The surface this binder covers has three parts: a helical face rich in polar and charged side chains, a neighbouring stretch of strand and loop that displays two phenylalanines, and a further loop alongside. The target is a chalcone isomerase domain-containing protein from Aquabacterium sp., and the binder is a 125-residue nanobody. Every structure and binding effect described here is computed, and none has been measured in a laboratory.

Target sequence: MSVSSNVPWRLLIGLMWAAGLSTAHAAVGARVDGIPVEDAYQVEGNKVVLNGVGLRKRAFFRTDVTAIYLSEKRSTLEGIEALPGAKRIQLTLLRDIPGSIIARYFVSDFEQAATKEEFKSLINEVGAIGSIYGTIHHVSKGDVVNIDWVPGKGITSTLNGRALTLPGQPPYLNNELMYRIFMRMYVGAKTPEELRANLLGKSSSMRDAEPEKQ

Starting nanobody: QVQLVESGGGLVQAGGSLRLSCAASGRTSIIQAMGWFRQAPGKEREFVAAIDLFLGATYYADSVKGRFTISRDNAKNTVYLQMNSLKPEDTAVYYCAAQGPYSYQSYSPEAYDYWGQGTQVTVSS

A model of the two together, with the target as the first chain:
């Protein structure tokens, strides 16, 4: 009698061992630039788990520790885009940024991530989010910005847990393409490979191929 | 998409000064940093100076610190390189370069997405 013991228990045990070691290292020891990174959140009652975490840099400085949280893990942008449920892009700031500059960085980053046609078609939505970010007086090192997709409602942002809103505007921007482009700003094809790999959960304790440069 | 045009190069005596300009046009809203590189004959293109266009922070190669000043006019999408106390070693073609939001290795030419045509600076002894 051939034993097709396609019992994945050996693979599950092996995956739990390797995942437990790698997951424990990534989840428990997931510190980037000294910032502790939580392994899960509730986004308005929807559980999300850490997909990946990376260091985001601009030309001459480290901007933030970026973390992506999803309803379940995905290793590709296409997989994230097809995934239902809540999503969180979390930015923990590594430096002070004046509020007058935050909206400029957002528009510049978004425009680069969008196609020309997408940007044109979303100019009002970009303006609305830019106006909301323009209400930020100042961000400091350690401040936490969340950019959330809430199922059935849309995009909402918080600073240190407080919702970023404008009087007379809806608290959510229900536009799926906007959030797809938000995600593209971090894991799209134009982003640095090291950041993208980290956010897509492809990095491990053996991630040493990308040199740190000054 | 983005075009960079340098001007202000020329011939100058050692100890003299020149001011280079670089005007950006096209999709300038995606440019977050601009800088200058230079290339002498037979040498690699080397970093000279750069400026973050949003925060205004400036960066210089050690060989030019205290002599060169980079500045910006964001309303004109233009950066300037004021070069003082020029030396014959400063003789090179000077290139303007620009970065979008996804580049972060600013001392290396590979980190720059857009380039100008270059302007010759010649410092006679």
């Amino acid at each position: 009698m051939s034993v097709s013991s396609n019992v994945p228990w050996r693979l599950l045990i092996g995956l739990m061992w390797a995942a437990g070691l790698s997951t424990a290292h990534a989840a428990v020891g997931a510190r980037v630039d000294g910032i502790p990174v939580e392994d899960a959140y509730q986004v308005e009652g929807n559980k999300v788990v850490l997909n990946g975490v990376g260091l985001r840099k601009r030309a001459f400085f480290r901007t933030d520790v970026t973390a992506i949280y999803l309803s379940e893990k995905r290793s590709t942008l296409e997989g994230i885009e097809a995934l239902p449920g809540a999503k969180r892009i979390q930015l923990t700031l590594l430096r002070d940024i004046p509020g007058s500059i935050i909206a400029r960085y957002f528009v510049s980053d978004f425009e680069q991530a969008a196609t020309k046609e997408e940007f044109k078609s979303l100019i009002n939505e970009v303006g609305a989010i830019g106006s909301i970010y323009g209400t930020i007086h100042h961000v400091s090192k350690g401040d936490v910005v969340n950019i959330d997709w809430v199922p059935g409602k849309g995009i909402t942002s918080t600073l240190n847990g407080r919702a970023l809103t404008l009087p007379g505007q809806p608290p959510y921007l229900n536009n799926e393409l906007m959030y797809r482009i938000f995600m593209r700003m971090y894991v799209g094809a134009k982003t640095p490979e090291e950041l993208r790999a980290n956010l897509l959960g492809k990095s491990s304790s053996m991630r040493d191929a990308e040199p740190e440069k000054q | 998409q983005v075009q960079l045009v340098e001007s202000g190069g020329g011939l100058v005596q050692a100890g003299g000064s020149l001011r280079l300009s670089c005007a950006a046009s096209g999709r300038t809203s995606i440019i977050q940093a601009m800088g200058w590189f230079r290339q002498a004959p037979g040498k690699e293109r080397e970093f000279v100076a750069a400026i973050d266009l949003f925060l205004g922070a400036t960066y210089y190669a050690d060989s030019v610190k205290g002599r060169f000043t980079i500045s910006r006019d964001n309303a004109k999408n233009t950066v300037y390189l004021q070069m003082n106390s020029l030396k014959p070693e400063d003789t090179a073609v000077y290139y303007c370069a620009a970065q979008g939001p996804y580049s972060y290795q600013s001392y290396s030419p590979e980190a720059y997405d857009y380039w100008g045509q270059g302007t010759q600076v010649t410092v006679s002894s």

Numbering is sequential along each chain, with no antibody scheme. Target residues are always marked as such, and all others belong to the binder.

At the start, the nanobody's CDR1 loop lies against the helix around target S108, E111 and Q112. CDR2 spans from target R104 and Y105 to target F60 and F61. CDR3 reaches target K57 to F60, the helix, and the loop at target K190 to P192.

## S103G

Problem: S103, in CDR3, loses its side chain. Briefly, what does S103G do for binding?

Solution: It improves it, by prediction. The serine only grazes target R58 and A59, whereas glycine forms a hydrogen bond between its own backbone and that of target A59. Removing the side chain probably lets the two main chains approach each other. The change is carried forward.

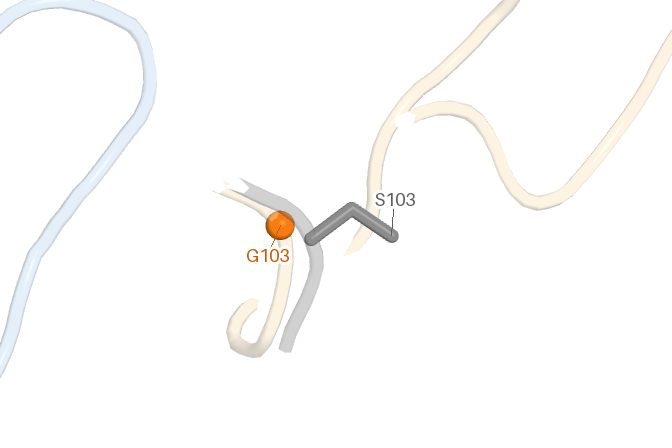
S103G, with no target residue near enough to draw; close-ups show the old side chain in gray, the new in orange and target residues in blue. Here and below, any dashes link polar atoms that lie close in one sampled model; the text goes by what most predictions agree on, which may be fewer bonds.

## Y104D

Problem: Next door in CDR3, an aromatic ring gives way to a short acid. How does Y104D change affinity for the target?

Solution: It probably leaves predicted affinity unchanged. Tyrosine rests against target K57 and P192, while aspartate merely brushes target K57 and A59, and Q105 loses its backbone bond to target A59. Q32 gains packing against target S108. The ring appears dispensable, but the mutant offers no advantage and is set aside.

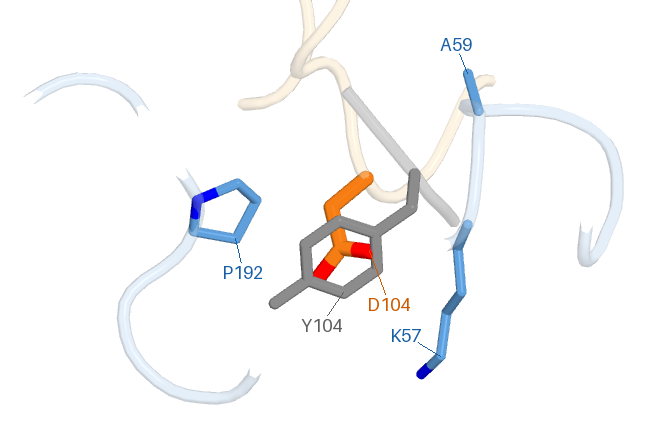
Y104D with target K57, A59 and P192.

## L53R

Problem: Should we expect L53R, which adds a positive charge to CDR2, to leave binding intact or change it?

Solution: Expect it to stay intact. Leucine makes only glancing contact with target R104, and arginine finds no lasting partner, perhaps because it can turn toward solvent. Elsewhere, I30, Q32 and L55 gain contacts with the helix, while Q105 loses its backbone bond to target A59. Leucine stays.

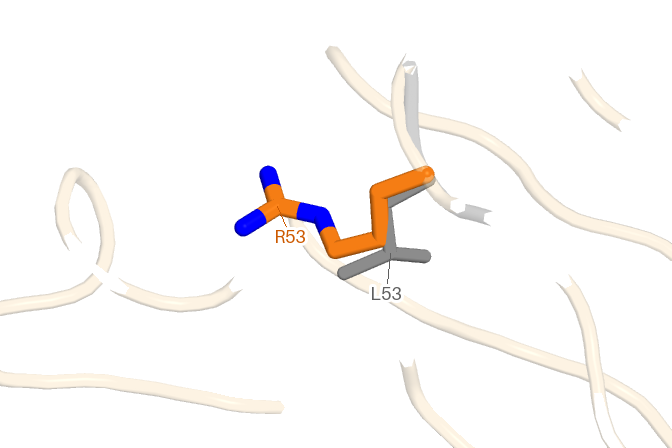
L53R, with no target residue close enough to be shown.

## Q99M

Problem: Q99M trades a CDR3 amide for a nonpolar chain of similar length. Would that be a step backward for this binder?

Solution: No, the prediction is more like standing still. Methionine settles against target A59, which glutamine hardly reaches, and A33 and D52 meet target F60. However, F54, P101 and Y107 each give up some packing. The gains and losses may cancel, and the change is not kept.

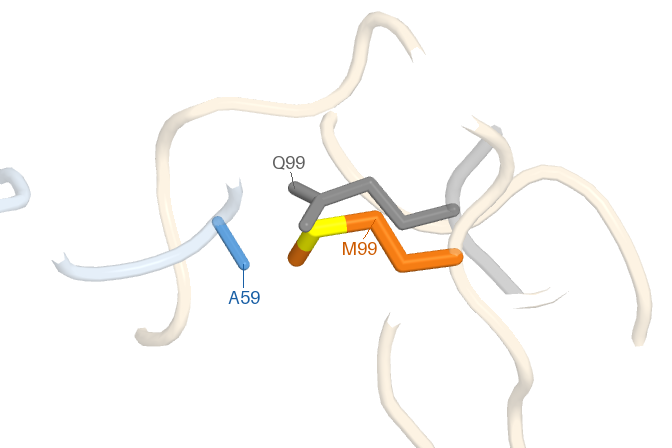
Q99M beside target A59.

## F54N

Problem: In CDR2, a phenylalanine becomes a small polar amide. Is binding better after F54N, or not?

Solution: Not better: it is predicted to be worse. The ring lies across target R104, Y105 and S108. Asparagine touches target I101 and Y105 and hydrogen-bonds to target R104, but S29 loses its backbone bond to target S108, and Y107 leaves target F60. A new hydrogen bond apparently cannot replace broad nonpolar cover on this helix. Phenylalanine stays.

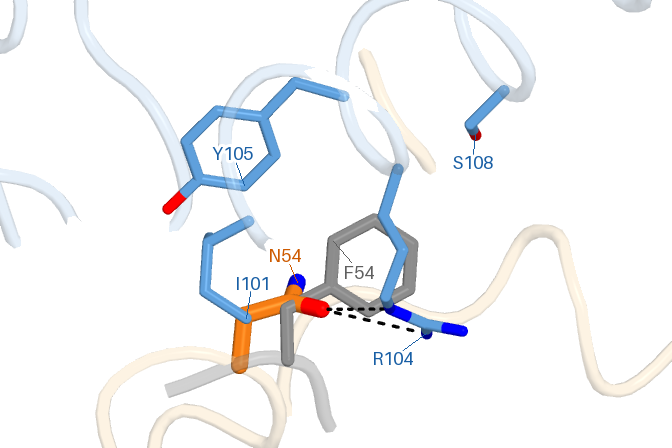
F54N among target I101, R104, Y105 and S108.

## S106G

Problem: Another CDR3 serine is cut back to glycine. In short, what does S106G do to binding?

Solution: It greatly improves predicted binding. Serine packs against target A59 and F60 and bonds to the backbone of target A59 through both its hydroxyl and its main chain. Glycine keeps only the main-chain bond, while Q99 now packs against target A59. These contacts do not explain so large a gain, though glycine may allow a less strained loop. S106G joins S103G in the best design so far.

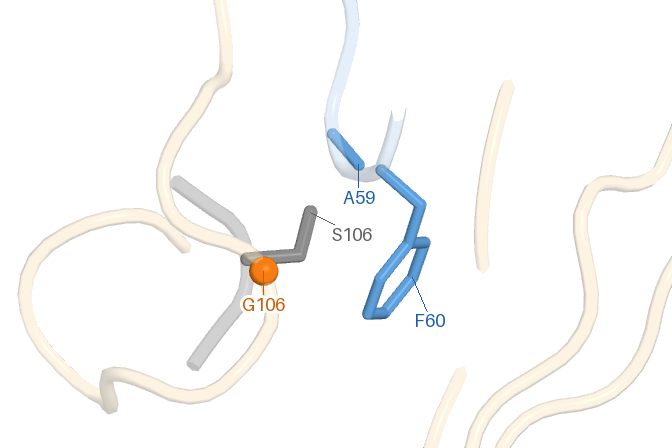
S106G with target A59 and F60.

## I30M, Y102F and G103A

Problem: This mutant lengthens a CDR1 side chain, and in CDR3 removes a hydroxyl and adds a methyl. How do I30M, Y102F and G103A change affinity?

Solution: They are predicted to lower it sharply. Methionine covers target E111 and Q112 as isoleucine does. F102 still packs broadly, but lacks the tyrosine's bond to the backbone of target M185 and its contact with target P192. A103 loses the backbone bond to target A59. Either missing bond could matter, though no single change can be blamed. None is kept.

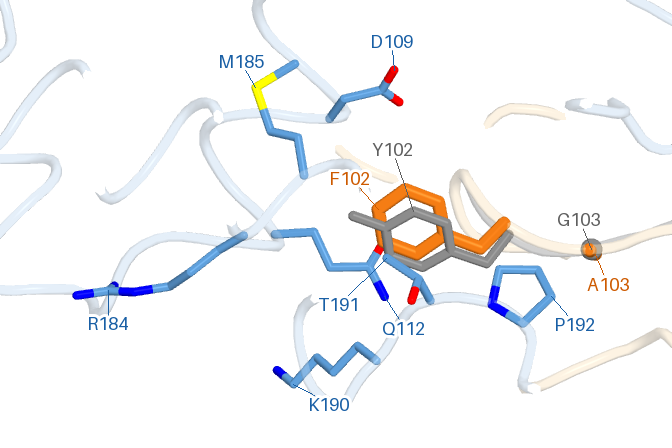
Y102F and G103A with target D109, Q112, R184, M185 and K190 to P192.

## F54R, Q99R and G106P

Problem: Should we expect F54R in CDR2, together with Q99R and G106P in CDR3, to leave binding intact or change it?

Solution: Expect a change, much for the worse. Beforehand, F54 covers the helix, Q99 touches target A59, and G106 bonds to that residue's backbone. The mutant cannot be placed reliably on the target, so its contacts are unknown. Proline has no backbone NH to donate, and the arginines could be repelled by target R58 and R104, but these are only possibilities. The mutant is dropped.

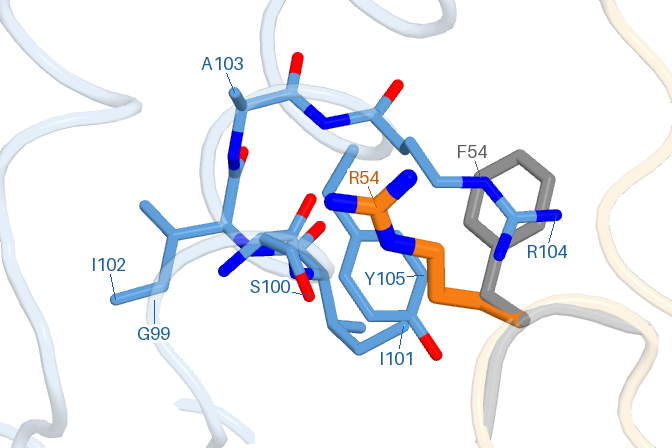
F54R, overlaid on the earlier design's pose, with target G99 to Y105.

## R27Q

Problem: R27Q takes a positive charge out of CDR1. Would this be a step backward?

Solution: No, computed binding holds about level. Arginine forms a salt bridge with target E111 and bonds to its backbone. Glutamine cannot pair charges, yet it still hydrogen-bonds to that glutamate and lies against it. Farther off, F47 loses touch with target F60. The salt bridge seems replaceable, as exposed ones often are, but with nothing gained, arginine stays.

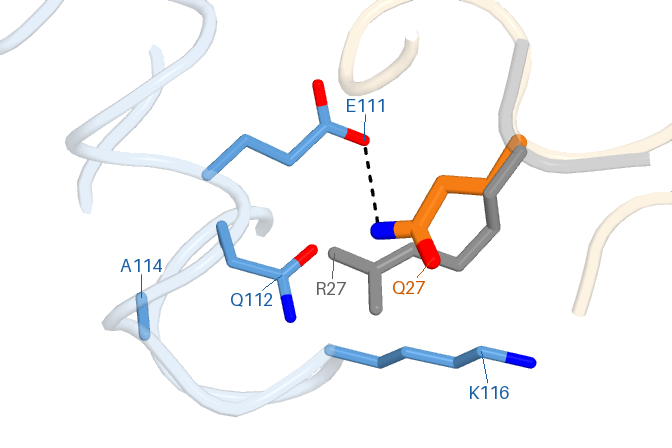
R27Q with target E111, Q112, A114 and K116.

## R27W, Y59I and Y104H

Problem: Here each CDR receives a change. Is binding better after R27W, Y59I and Y104H, or not?

Solution: It is not, and the predicted loss is large. Tryptophan replaces the salt bridge with a hydrogen bond to target E111 and packing on target E111 and Q112. I59 still meets target F60, and H104 still meets target K57. Among other shifts, I30 leaves target E111 and Q32 loses its bond to target D109. The bulky tryptophan may disturb CDR1, although this mutant does not isolate it. All three changes are discarded.

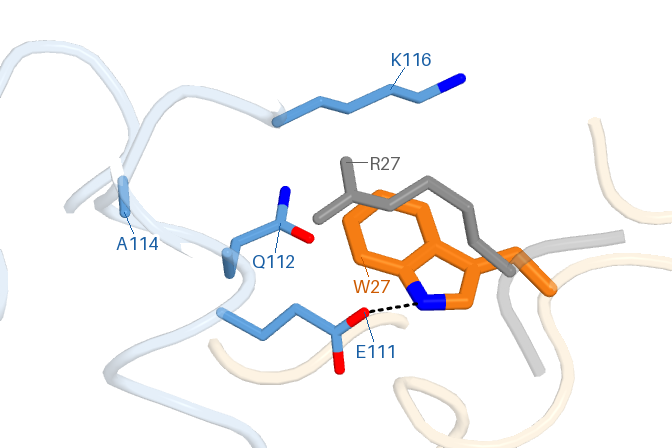
R27W with target E111, Q112, A114 and K116.

## Q32T

Problem: One polar CDR1 residue is swapped for a shorter, branched one. Briefly, what does Q32T mean for binding?

Solution: It severely impairs predicted binding. Glutamine hydrogen-bonds to target R58, S108 and D109 and leans on target Y105, tying the strand and helix to one side chain. Threonine scarcely reaches target S108. S29 and I30 also lose helix contacts, and new bonds from P101 and Y102 evidently do not compensate. The site seems to need the length of glutamine and an amide that both donates and accepts. Q32 stays.

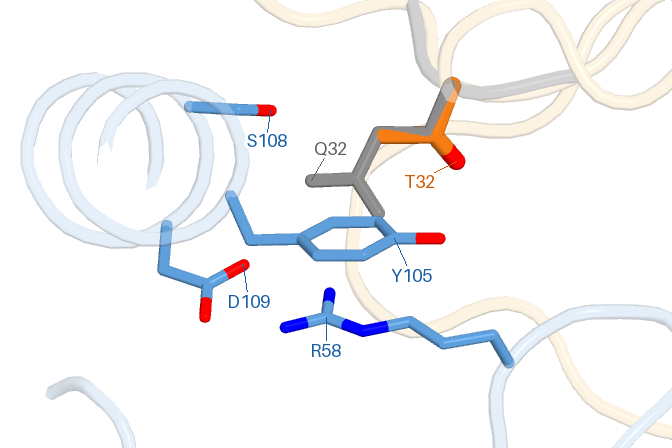
Q32T among target R58, Y105, S108 and D109.

## F54M, Y104D and Q105N

Problem: How does F54M in CDR2, combined with Y104D and Q105N in CDR3, change affinity for the target?

Solution: It probably raises it, according to the prediction. Methionine keeps the ring's packing on target R104 and Y105, though not on target S108. D104 rests against target K57 as the tyrosine does. N105 gives up the backbone bond to target A59, and D52 loses its bond to target Y105.

The contacts are mostly losses and do not explain the improvement. Y104D alone is neutral in an earlier design, but credit cannot be assigned here. All three changes enter the best design so far.

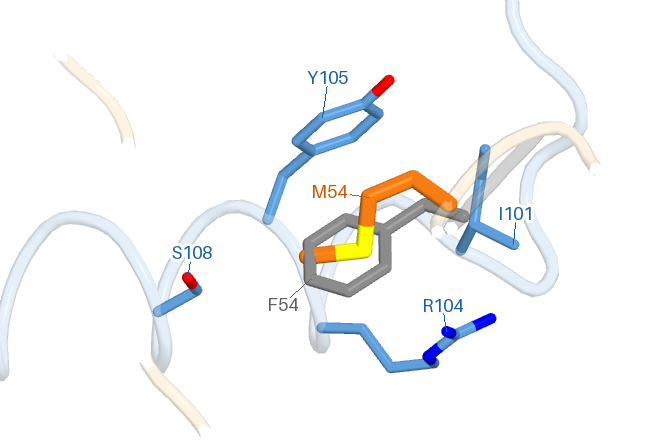
F54M with target I101, R104, Y105 and S108.

## Q32T, Y102F and S108R

Problem: Should we expect Q32T in CDR1, with Y102F and S108R in the binder's CDR3, to preserve binding or alter it?

Solution: Expect it to be altered, and far for the worse. Threonine again forfeits the bonds to target R58, S108 and D109. F102 stays packed but leaves target P192, and binder position 108 has no stable contact as either serine or arginine. G103 also loses its backbone bond. Q32T is very damaging alone, so it could account for the result. Nothing is carried forward.

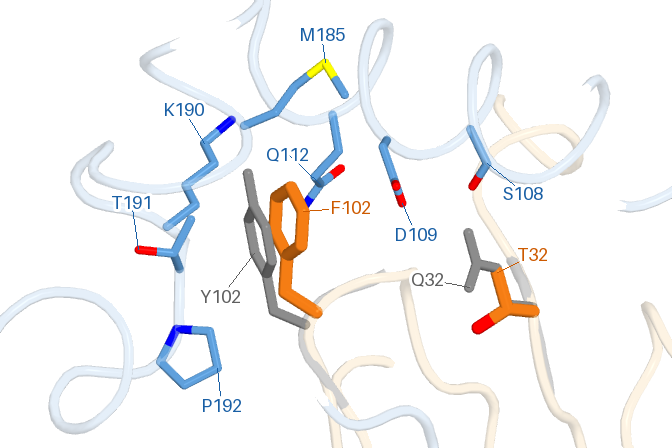
Y102F and Q32T with target S108, D109, Q112, M185 and K190 to P192.

## L53F

Problem: L53F keeps this CDR2 position nonpolar but makes it aromatic. Would that set the binder back?

Solution: Yes, predicted binding worsens greatly. In the best design so far, the backbone of L53 bonds to target R104, whereas phenylalanine only skims that residue. M54 gains contact with target I101 as L55 loses it, and S29 and I30 lose helix contacts too. Since flexible arginine is tolerated here in an earlier design, the rigid ring may be shifting the loops. Leucine is retained.

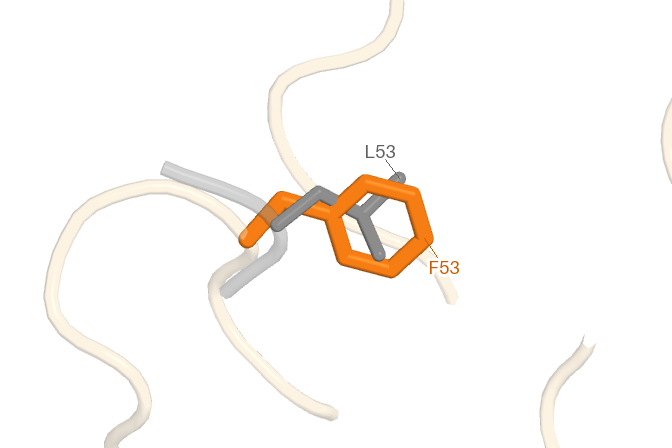
L53F, with no target residue within drawing range.

## S29K, L55I and P101H

Problem: Is binding better after S29K in CDR1, L55I in CDR2 and P101H in CDR3, or not?

Solution: No, it is computed to be far worse. Lysine forms a salt bridge with target E111 but loses the serine's backbone bond to target S108. Isoleucine keeps target F61 and lets go of target I101. Histidine adds bonds to target S108 and D109 to the proline's packing, while Q32 loses its bonds to target R58 and S108. Histidine may be competing with Q32, though the effects cannot be separated. The mutant is set aside.

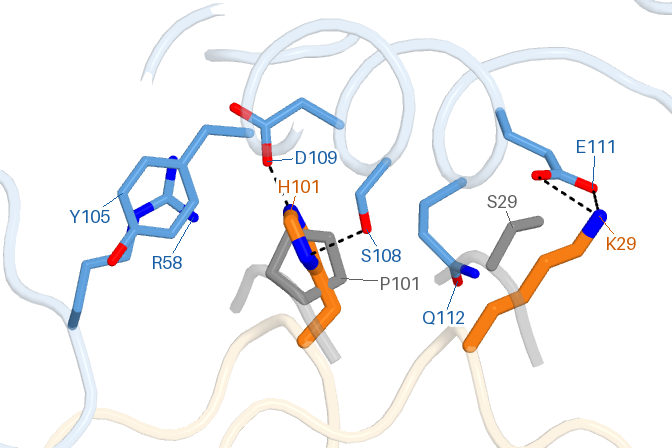
P101H and S29K with target R58, Y105, S108, D109, E111 and Q112.

## R27Y

Problem: An aromatic ring replaces the CDR1 arginine. In brief, what does R27Y do to binding?

Solution: It impairs it, as modelled. Arginine bonds to the backbone of target E111, while tyrosine hydrogen-bonds to that residue and packs against it. Y102 rearranges its contacts, and S29 and G103 lose their backbone bonds to the target. Given that glutamine is tolerated earlier, the ring's bulk is a likelier cause than the missing charge. Arginine stays.

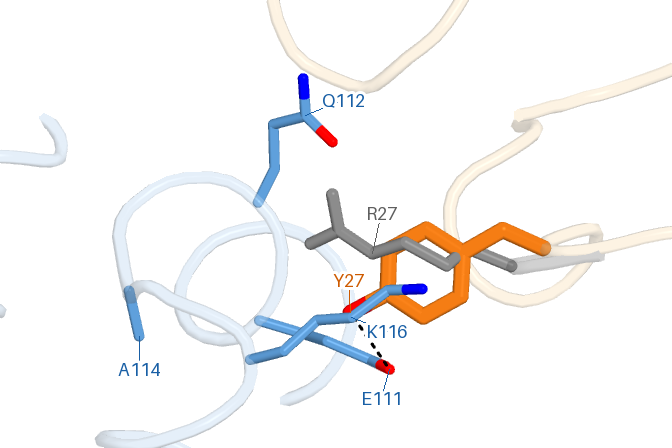
R27Y with target E111, Q112, A114 and K116.

## What this target wants

The best design overall carries F54M, S103G, Y104D, Q105N and S106G. It is predicted to bind far better than the starting nanobody, and its interface is modelled with confidence.

Final nanobody: QVQLVESGGGLVQAGGSLRLSCAASGRTSIIQAMGWFRQAPGKEREFVAAIDLMLGATYYADSVKGRFTISRDNAKNTVYLQMNSLKPEDTAVYYCAAQGPYGDNGYSPEAYDYWGQGTQVTVSS

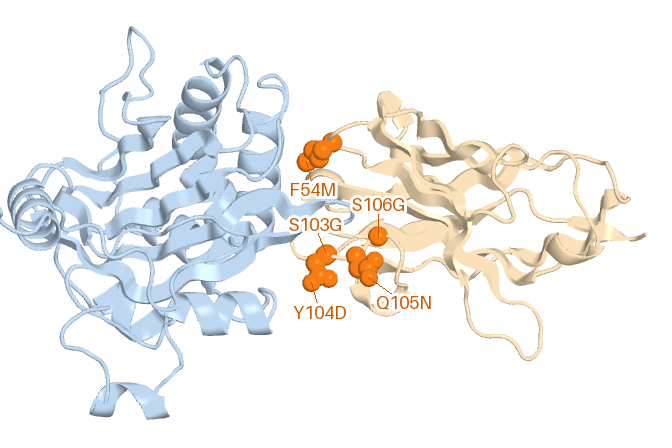
The whole final complex, with the target in pale blue, the binder in pale orange and the side chains that differ from the start as orange spheres.

Beside target A59, the predictions favor glycine at binder positions 103 and 106, where backbone meets backbone. Between strand and helix, they favor Q32, whose long amide links target R58, S108 and D109. Position 54 appears to need a sizeable nonpolar side chain over target R104 and Y105. Around these, S29, I30 and P101 hold the helix, Y102 covers target K190 to P192, and A50, L55, Y59 and Y107 provide nonpolar contact with target F60 or F61, although none of these is changed on its own.

The predictions allow aspartate at position 104, glutamine at 27 and arginine at 53. They argue against shortening Q32, placing a small polar residue at 54, or introducing aromatic rings at 27 or 53. A new hydrogen bond or salt bridge is no assurance of better predicted binding, especially when established contacts along the helix are lost with it.